User: The target is 6,7-dimethyl-8-ribityllumazine synthase from Pseudomonadota: MKKITVDLNGKDLRIGIVLSRFNSNIGEGLLKACVDQLHKLGVADDDITLATVPGALEAPAILLQMADSEQFDGLIALGAVIRGETYHFEVVSNESARGISDVQLSTGIPIANAILTTENDEQAEARVAVKGAEAADVVVEMINLLKQL

The starting antibody Fv, numbered sequentially along each chain, is: VH: QVQLQESGPGLVKPSETLSLTCTVSGYSISSGGWWGWIRQPPGKGLEWIGSIFNGEITWYNPSLKTRVTISVDTSKNQFSLKLSSVTAADTAVYYCARINYLETDDGRSSSNAFDIWGQGTMVTVSS VL: QSALTQPPSASGSPGQSVTISCTGTSSNNLGLFPVSWYQQHPGKAPKLMIYEDSNRPSGVPDRFSGSKSGNTASLTVSGLQAEDEADYYCSSIDDDFNRVFGGGTKLTVL

Reply: All structures and binding outcomes here are computed by a prediction model, not measured.

User: What do light-chain L32F and F33L do?

Reply: Both original residues lie against target Arg21, which also hydrogen-bonds to the Leu32 backbone. The swap is predicted to bind much more weakly. No reliable pose emerges, but these side chains are apparently not interchangeable here.

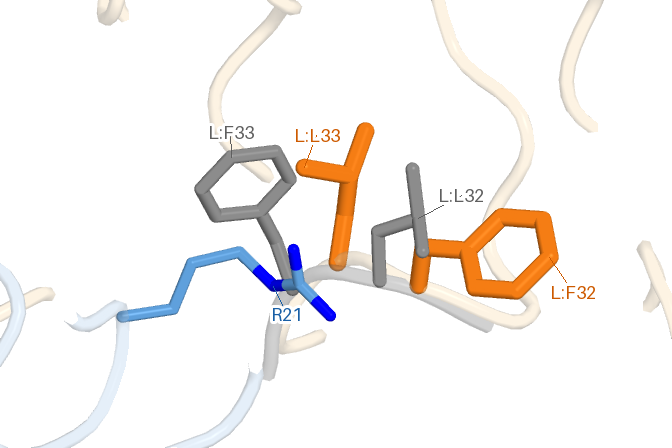
Light-chain L32F and F33L near Arg21, with old side chains gray, new ones orange and target residues blue. Dashes in these pictures mark polar contacts in a single prediction; the discussion ignores those that don't recur across predictions.

User: What about heavy-chain E56D and S109F with light-chain F97M?

Reply: Glu56 grazes target Ala129, Ser109 hydrogen-bonds to target Asp121, and Phe97 rests on target Leu19, Glu28 and Leu31. The calculation strongly disfavors this candidate and leaves its placement uncertain. Losing the serine hydroxyl or the aromatic ring could be responsible.

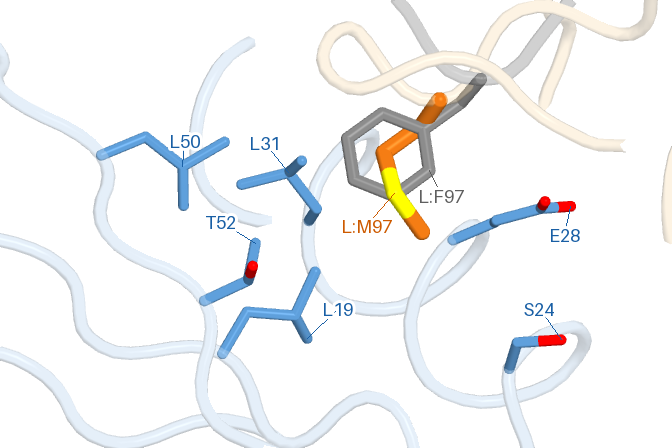
Light-chain F97M with target Leu19, Glu28 and Leu31.

User: And heavy-chain G32N and R108M with light-chain R99H?

Reply: Gly32 skims target Glu125 and Arg108 leans on target Phe22, while Arg99 hydrogen-bonds to target Asn25 and forms a salt bridge with Glu28. These mutations are expected to reduce affinity sharply. The pose is unresolved, though removing two positive charges plausibly hurts at an acidic site.

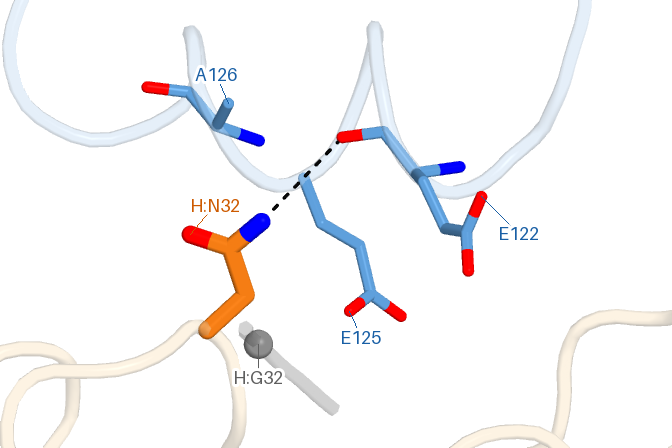
Heavy-chain G32N beside target Glu122, Glu125 and Ala126.

User: Heavy-chain Asn112 hydrogen-bonds to target Ser24. How does N112D fare with light-chain R99K, at the Glu28 salt bridge?

Reply: It is a poorer predicted binder, with no dependable pose. Lysine keeps the charge but may not reproduce arginine's hydrogen bonds, and aspartate adds negative charge near target acids.

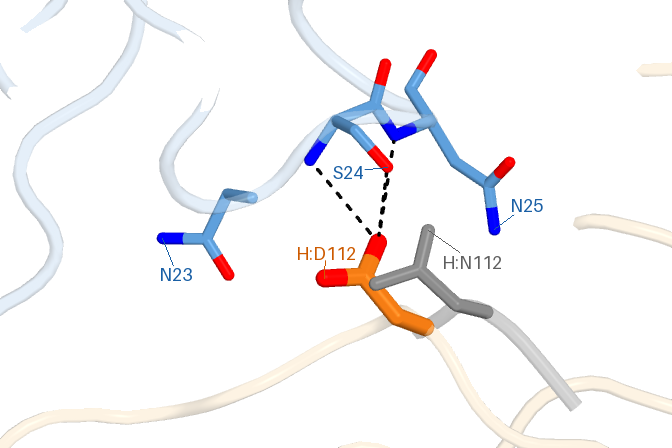
Heavy-chain N112D near target Asn23, Ser24 and Asn25.

User: What happens with heavy-chain F53L, N54R and N112S?

Reply: Phe53 covers target Glu125 and Val128, Asn54 has no lasting contact, and Asn112 bonds to target Ser24. This candidate is predicted to bind more tightly and becomes the working design. Leu53 keeps the same partners, Arg54 reaches target Glu125 and Ala126, and Ser112 lets go. Heavy-chain Glu56 and Ile57 also settle against target Ala129 and Val128, respectively. Arginine probably suits this acidic helix, although its contribution is not isolated.

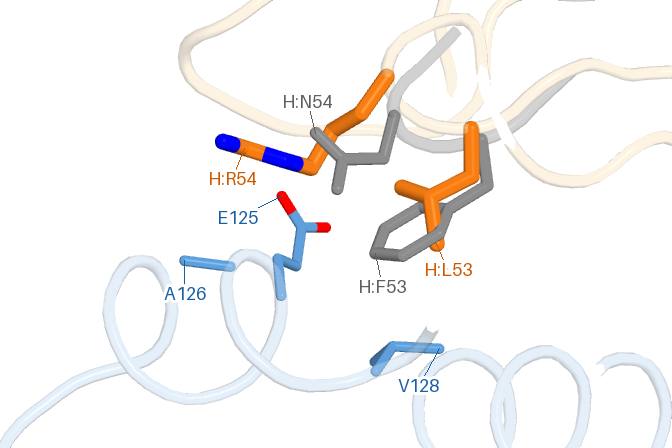
Heavy-chain F53L and N54R against target Glu125, Ala126 and Val128.

User: How about heavy-chain S109E with light-chain F97S?

Reply: Ser109 bonds to target Asp121, and Phe97 contacts target Leu19, Glu28, Leu31 and Leu50. The pair is a far poorer predicted binder than the working design. Without a trustworthy pose, repulsion from Asp121 and lost hydrophobic contact are only possibilities.

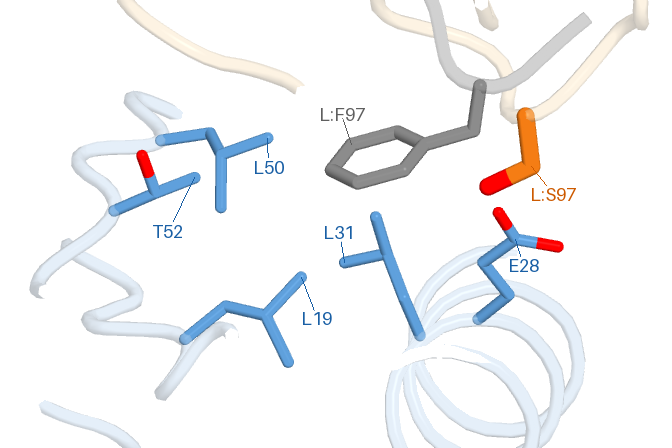
Light-chain F97S with target Leu19, Glu28, Leu31 and Leu50.

User: What of heavy-chain W34Y and R54D with light-chain I93T?

Reply: Trp34 lies over target Asn25 and Gly29, Arg54 meets Glu125 and Ala126, and Ile93 brushes Ser24 and Glu28. The set is heavily disfavored by the calculation, which cannot place it reliably. Charge reversal beside target Glu125 is a reasonable suspect.

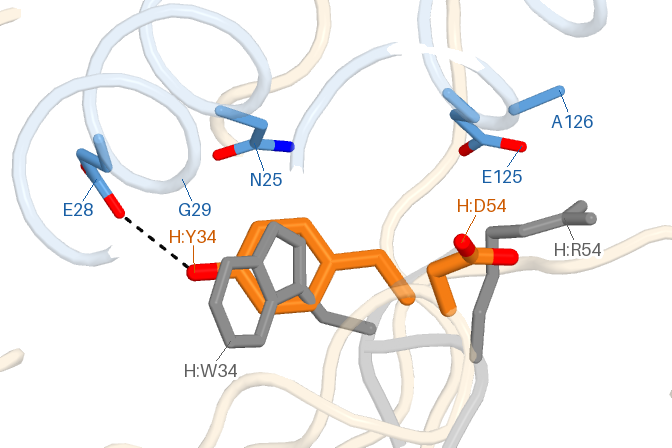
Heavy-chain W34Y and R54D near target Asn25, Gly29, Glu125 and Ala126.

User: Suppose the mutations are heavy-chain R108S and light-chain R99P.

Reply: Arg108 touches target Phe22, and Arg99 pairs with target Glu28. Replacing them is expected to reduce affinity. Ser108 still meets Phe22, and the heavy-chain Ser111 backbone gains a hydrogen bond to target Asn25, but Pro99 makes no stable contact. The missing salt bridge is the likeliest cost.

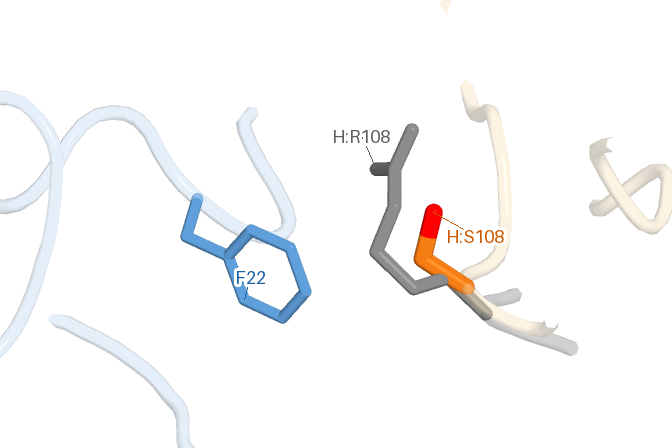
Heavy-chain R108S beside target Phe22.

User: What if heavy-chain W34Y comes with light-chain P34Y?

Reply: Trp34 sits on target Asn25 and Gly29, while Pro34 has no regular partner. The calculation favors this candidate, making it the working design. Heavy-chain Tyr34 keeps Asn25 and hydrogen-bonds to target Glu28, and light-chain Tyr34 reaches target Arg21 and Ser24. The pose shifts: heavy-chain Arg108 leaves target Phe22 for a salt bridge with Asp121, and Ser109 loses its bond there. Tyrosine's ring and hydroxyl seem suited to this polar surface, so W34Y alone probably does not explain the earlier loss.

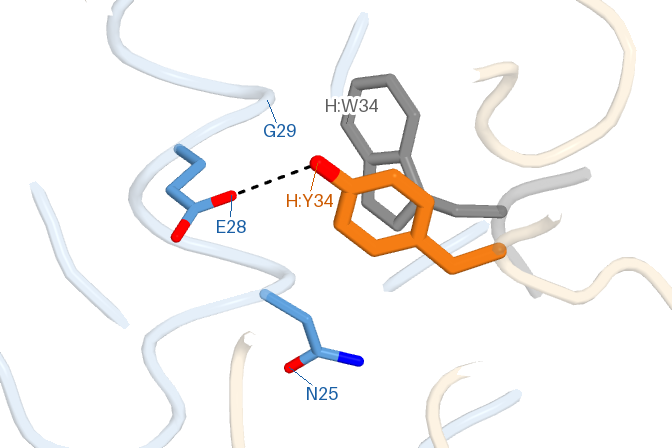
Heavy-chain W34Y with target Asn25, Glu28 and Gly29.

User: How do heavy-chain I57T and S109R do with light-chain Y34S?

Reply: Ile57 nestles among target Gly29, Lys32, Val128 and Ala129, Ser109 grazes Phe22 and Asn23, and Tyr34 covers Arg21 and Ser24. Binding is predicted to be much weaker. Thr57 merely brushes Ala129, Ser34 disengages, and Arg109 adds nothing. The smaller side chains at 57 and 34 likely leave gaps.

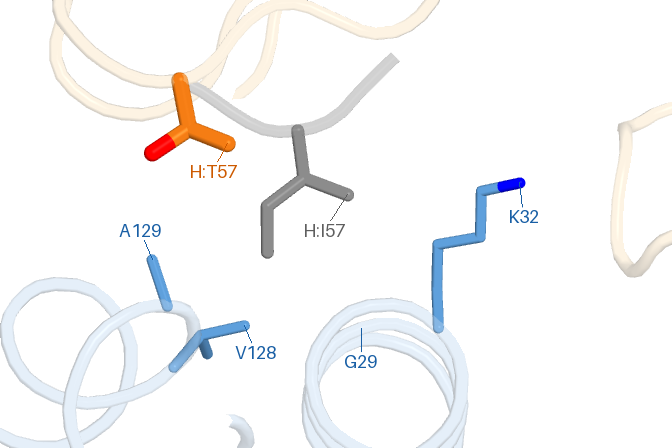
Heavy-chain I57T among target Gly29, Lys32, Val128 and Ala129.

User: And heavy-chain N100G and S111T with light-chain N28D?

Reply: Neither asparagine holds a contact, and Ser111 lightly touches target Ser24 and Asn25. The mutations are expected to enhance affinity, and all are carried forward. Gly100 grazes Asn25, Thr111 keeps its light touch, and Asp28 stays clear. Heavy-chain Ser110 trades hydrogen bonds with target Asn23 for one with Asp121. These contacts do not clearly explain the gain.

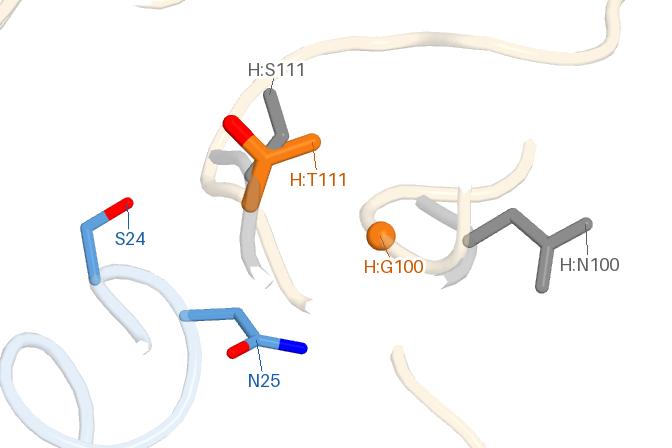
Heavy-chain S111T and N100G near target Ser24 and Asn25.

User: What about heavy-chain S31Y with light-chain F97S?

Reply: Ser31 skims target Glu122 and Glu125, and Phe97 now rests on target Leu31 and Leu50. Predicted affinity is about unchanged, so the working design stays. Tyr31 remains peripheral, Ser97 only brushes Leu31, and light-chain Asp96 comes near the like-charged target Asp45. The Phe97 ring may be dispensable in this pose, unless Tyr31 compensates.

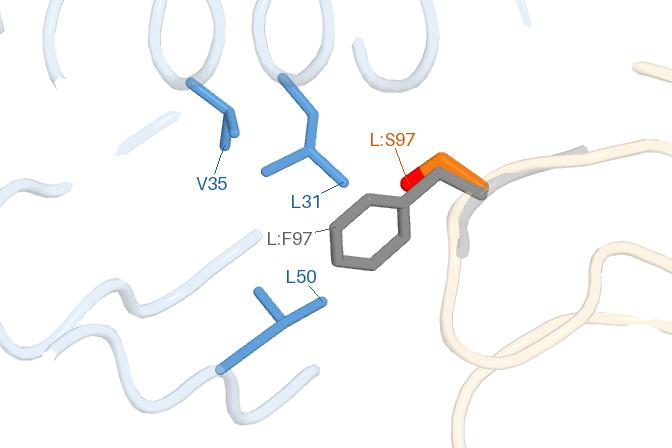
Light-chain F97S near target Leu31, Val35 and Leu50.

User: How do heavy-chain G33H, I57Q and W59Y compare?

Reply: The Gly33 backbone bonds to target Glu125, Ile57 bridges the helices at Gly29 and Val128, and Trp59 lies along target Glu28, Gly29 and Lys32. This is a poorer predicted binder. His33 preserves the backbone bond, but Gln57 just grazes Ala129 and Tyr59 retains only Lys32. Heavy-chain Tyr34 and Tyr101 lose their hydrogen bonds to target Glu28 and Glu125. Reduced hydrophobic coverage probably loosens the fit.

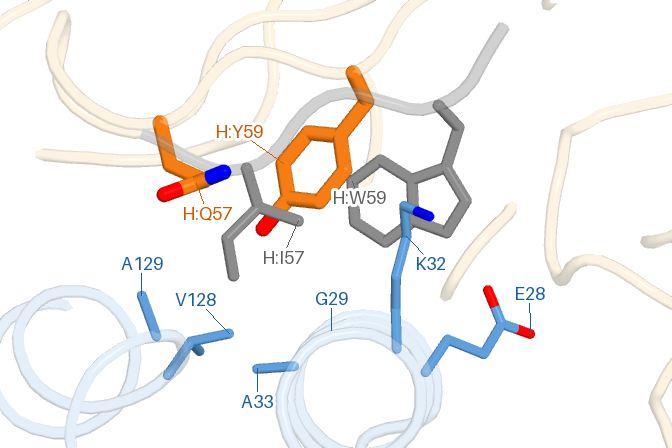
Heavy-chain I57Q and W59Y with target Glu28, Gly29, Lys32, Val128 and Ala129.

User: What do heavy-chain G32L and S110R do?

Reply: Gly32 scarcely reaches target Glu125, while Ser110 touches target Asn23 and hydrogen-bonds to Asp121. The candidate is predicted to bind more tightly and takes over as the working design. Leu32 lies against target Asp121, Glu122 and Glu125. Arg110 contacts target Asn23 and Ile82, forms a salt bridge with Asp121, and makes backbone-to-backbone hydrogen bonds with Ser24 and Asn25. Both longer side chains appear to fill unused space, with arginine adding complementary charge.

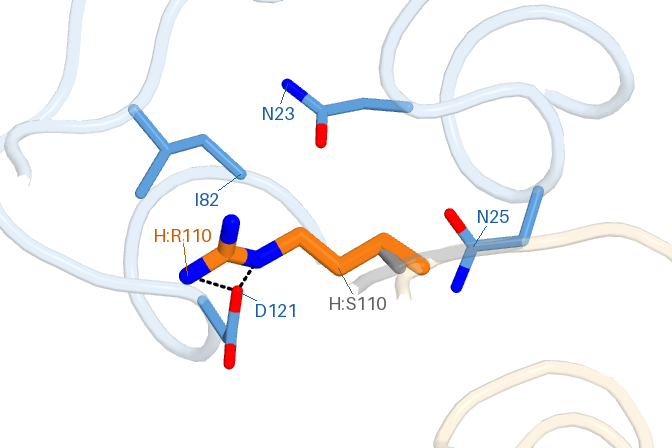
Heavy-chain S110R with target Asn23, Asn25, Ile82 and Asp121.

User: And light-chain L32H with Y34D?

Reply: Leu32 now sits against target Thr52 and bonds to it through its backbone, while Tyr34 covers target Arg21 and Ser24. The pair is expected to reduce affinity greatly. His32 only skims Arg21 and Thr52, Asp34 hardly reaches Ser24, and heavy-chain Arg110 loses its backbone bonds. Even beside Arg21, a negative charge seems no substitute for the ring.

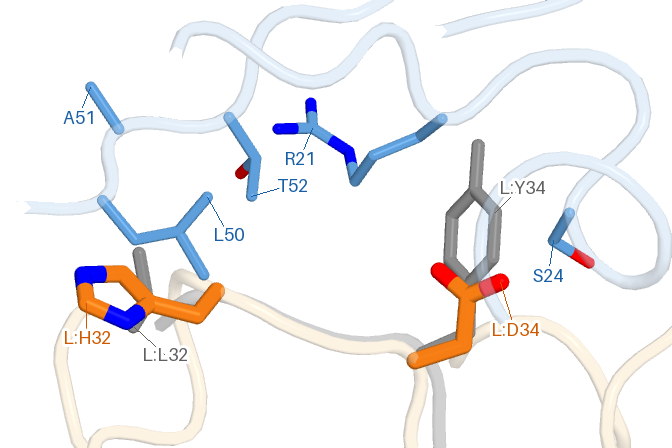
Light-chain L32H and Y34D near target Arg21, Ser24 and Thr52.

User: What about heavy-chain G100S and R110S?

Reply: Gly100 brushes target Asn25, and Arg110 engages target Asn23, Ser24, Asn25, Ile82 and Asp121. The calculation strongly disfavors the change. Ser100 still brushes Asn25, while Ser110 keeps Asn23 and bonds to the Ser24 backbone but misses Ile82 and Asp121. Heavy-chain Arg108 also loses its salt bridge to Asp121, so leaving that acid unpaired is the probable cost.

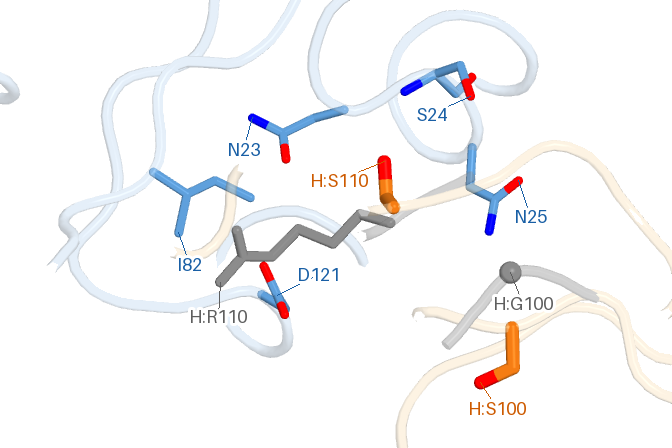
Heavy-chain R110S and G100S with target Asn23, Ser24, Asn25, Ile82 and Asp121.

User: Which design is best overall, and what does this target want?

Reply: The best is the working design with heavy-chain G32L, W34Y, F53L, N54R, N100G, S110R, S111T and N112S, plus light-chain N28D and P34Y. It is a far better predicted binder than the start, with a confidently modelled interface.

Its sequence is: VH: QVQLQESGPGLVKPSETLSLTCTVSGYSISSLGYWGWIRQPPGKGLEWIGSILRGEITWYNPSLKTRVTISVDTSKNQFSLKLSSVTAADTAVYYCARIGYLETDDGRSRTSAFDIWGQGTMVTVSS VL: QSALTQPPSASGSPGQSVTISCTGTSSDNLGLFYVSWYQQHPGKAPKLMIYEDSNRPSGVPDRFSGSKSGNTASLTVSGLQAEDEADYYCSSIDDDFNRVFGGGTKLTVL

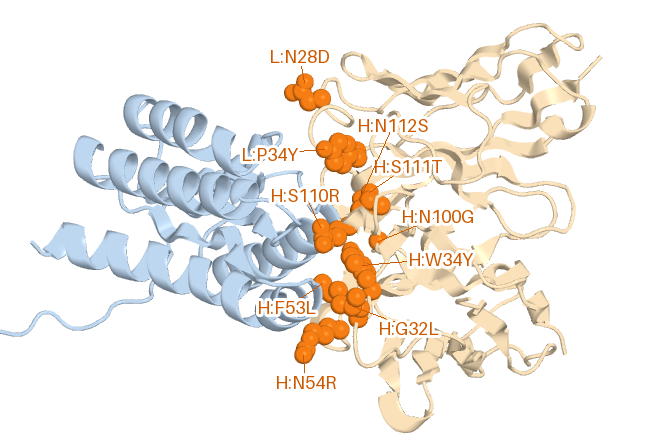
The final complex, target pale blue and binder pale orange, with side chains that differ from the start as orange spheres.

The predictions favor arginine facing the target's acids: heavy-chain 108 and 110 at Asp121, heavy-chain 54 near Glu125, and light-chain 99 at Glu28. They also favor tyrosines that hydrogen-bond to those acids, at heavy-chain 34 and 101, and a light-chain Tyr34 ring over target Arg21 and Ser24. Heavy-chain Leu32, Leu53, Ile57 and Trp59 supply hydrophobic bulk along the target's helices, while light-chain Leu32 and Phe33 cover target Thr52, Leu31 and Leu50.

The calculations argue against acidic residues near the target's acids, polar replacements for heavy-chain Ile57, small residues at light-chain 34, and giving up light-chain Arg99 or heavy-chain Arg110. Because the mutations come in groups, each preference for a single position remains an inference.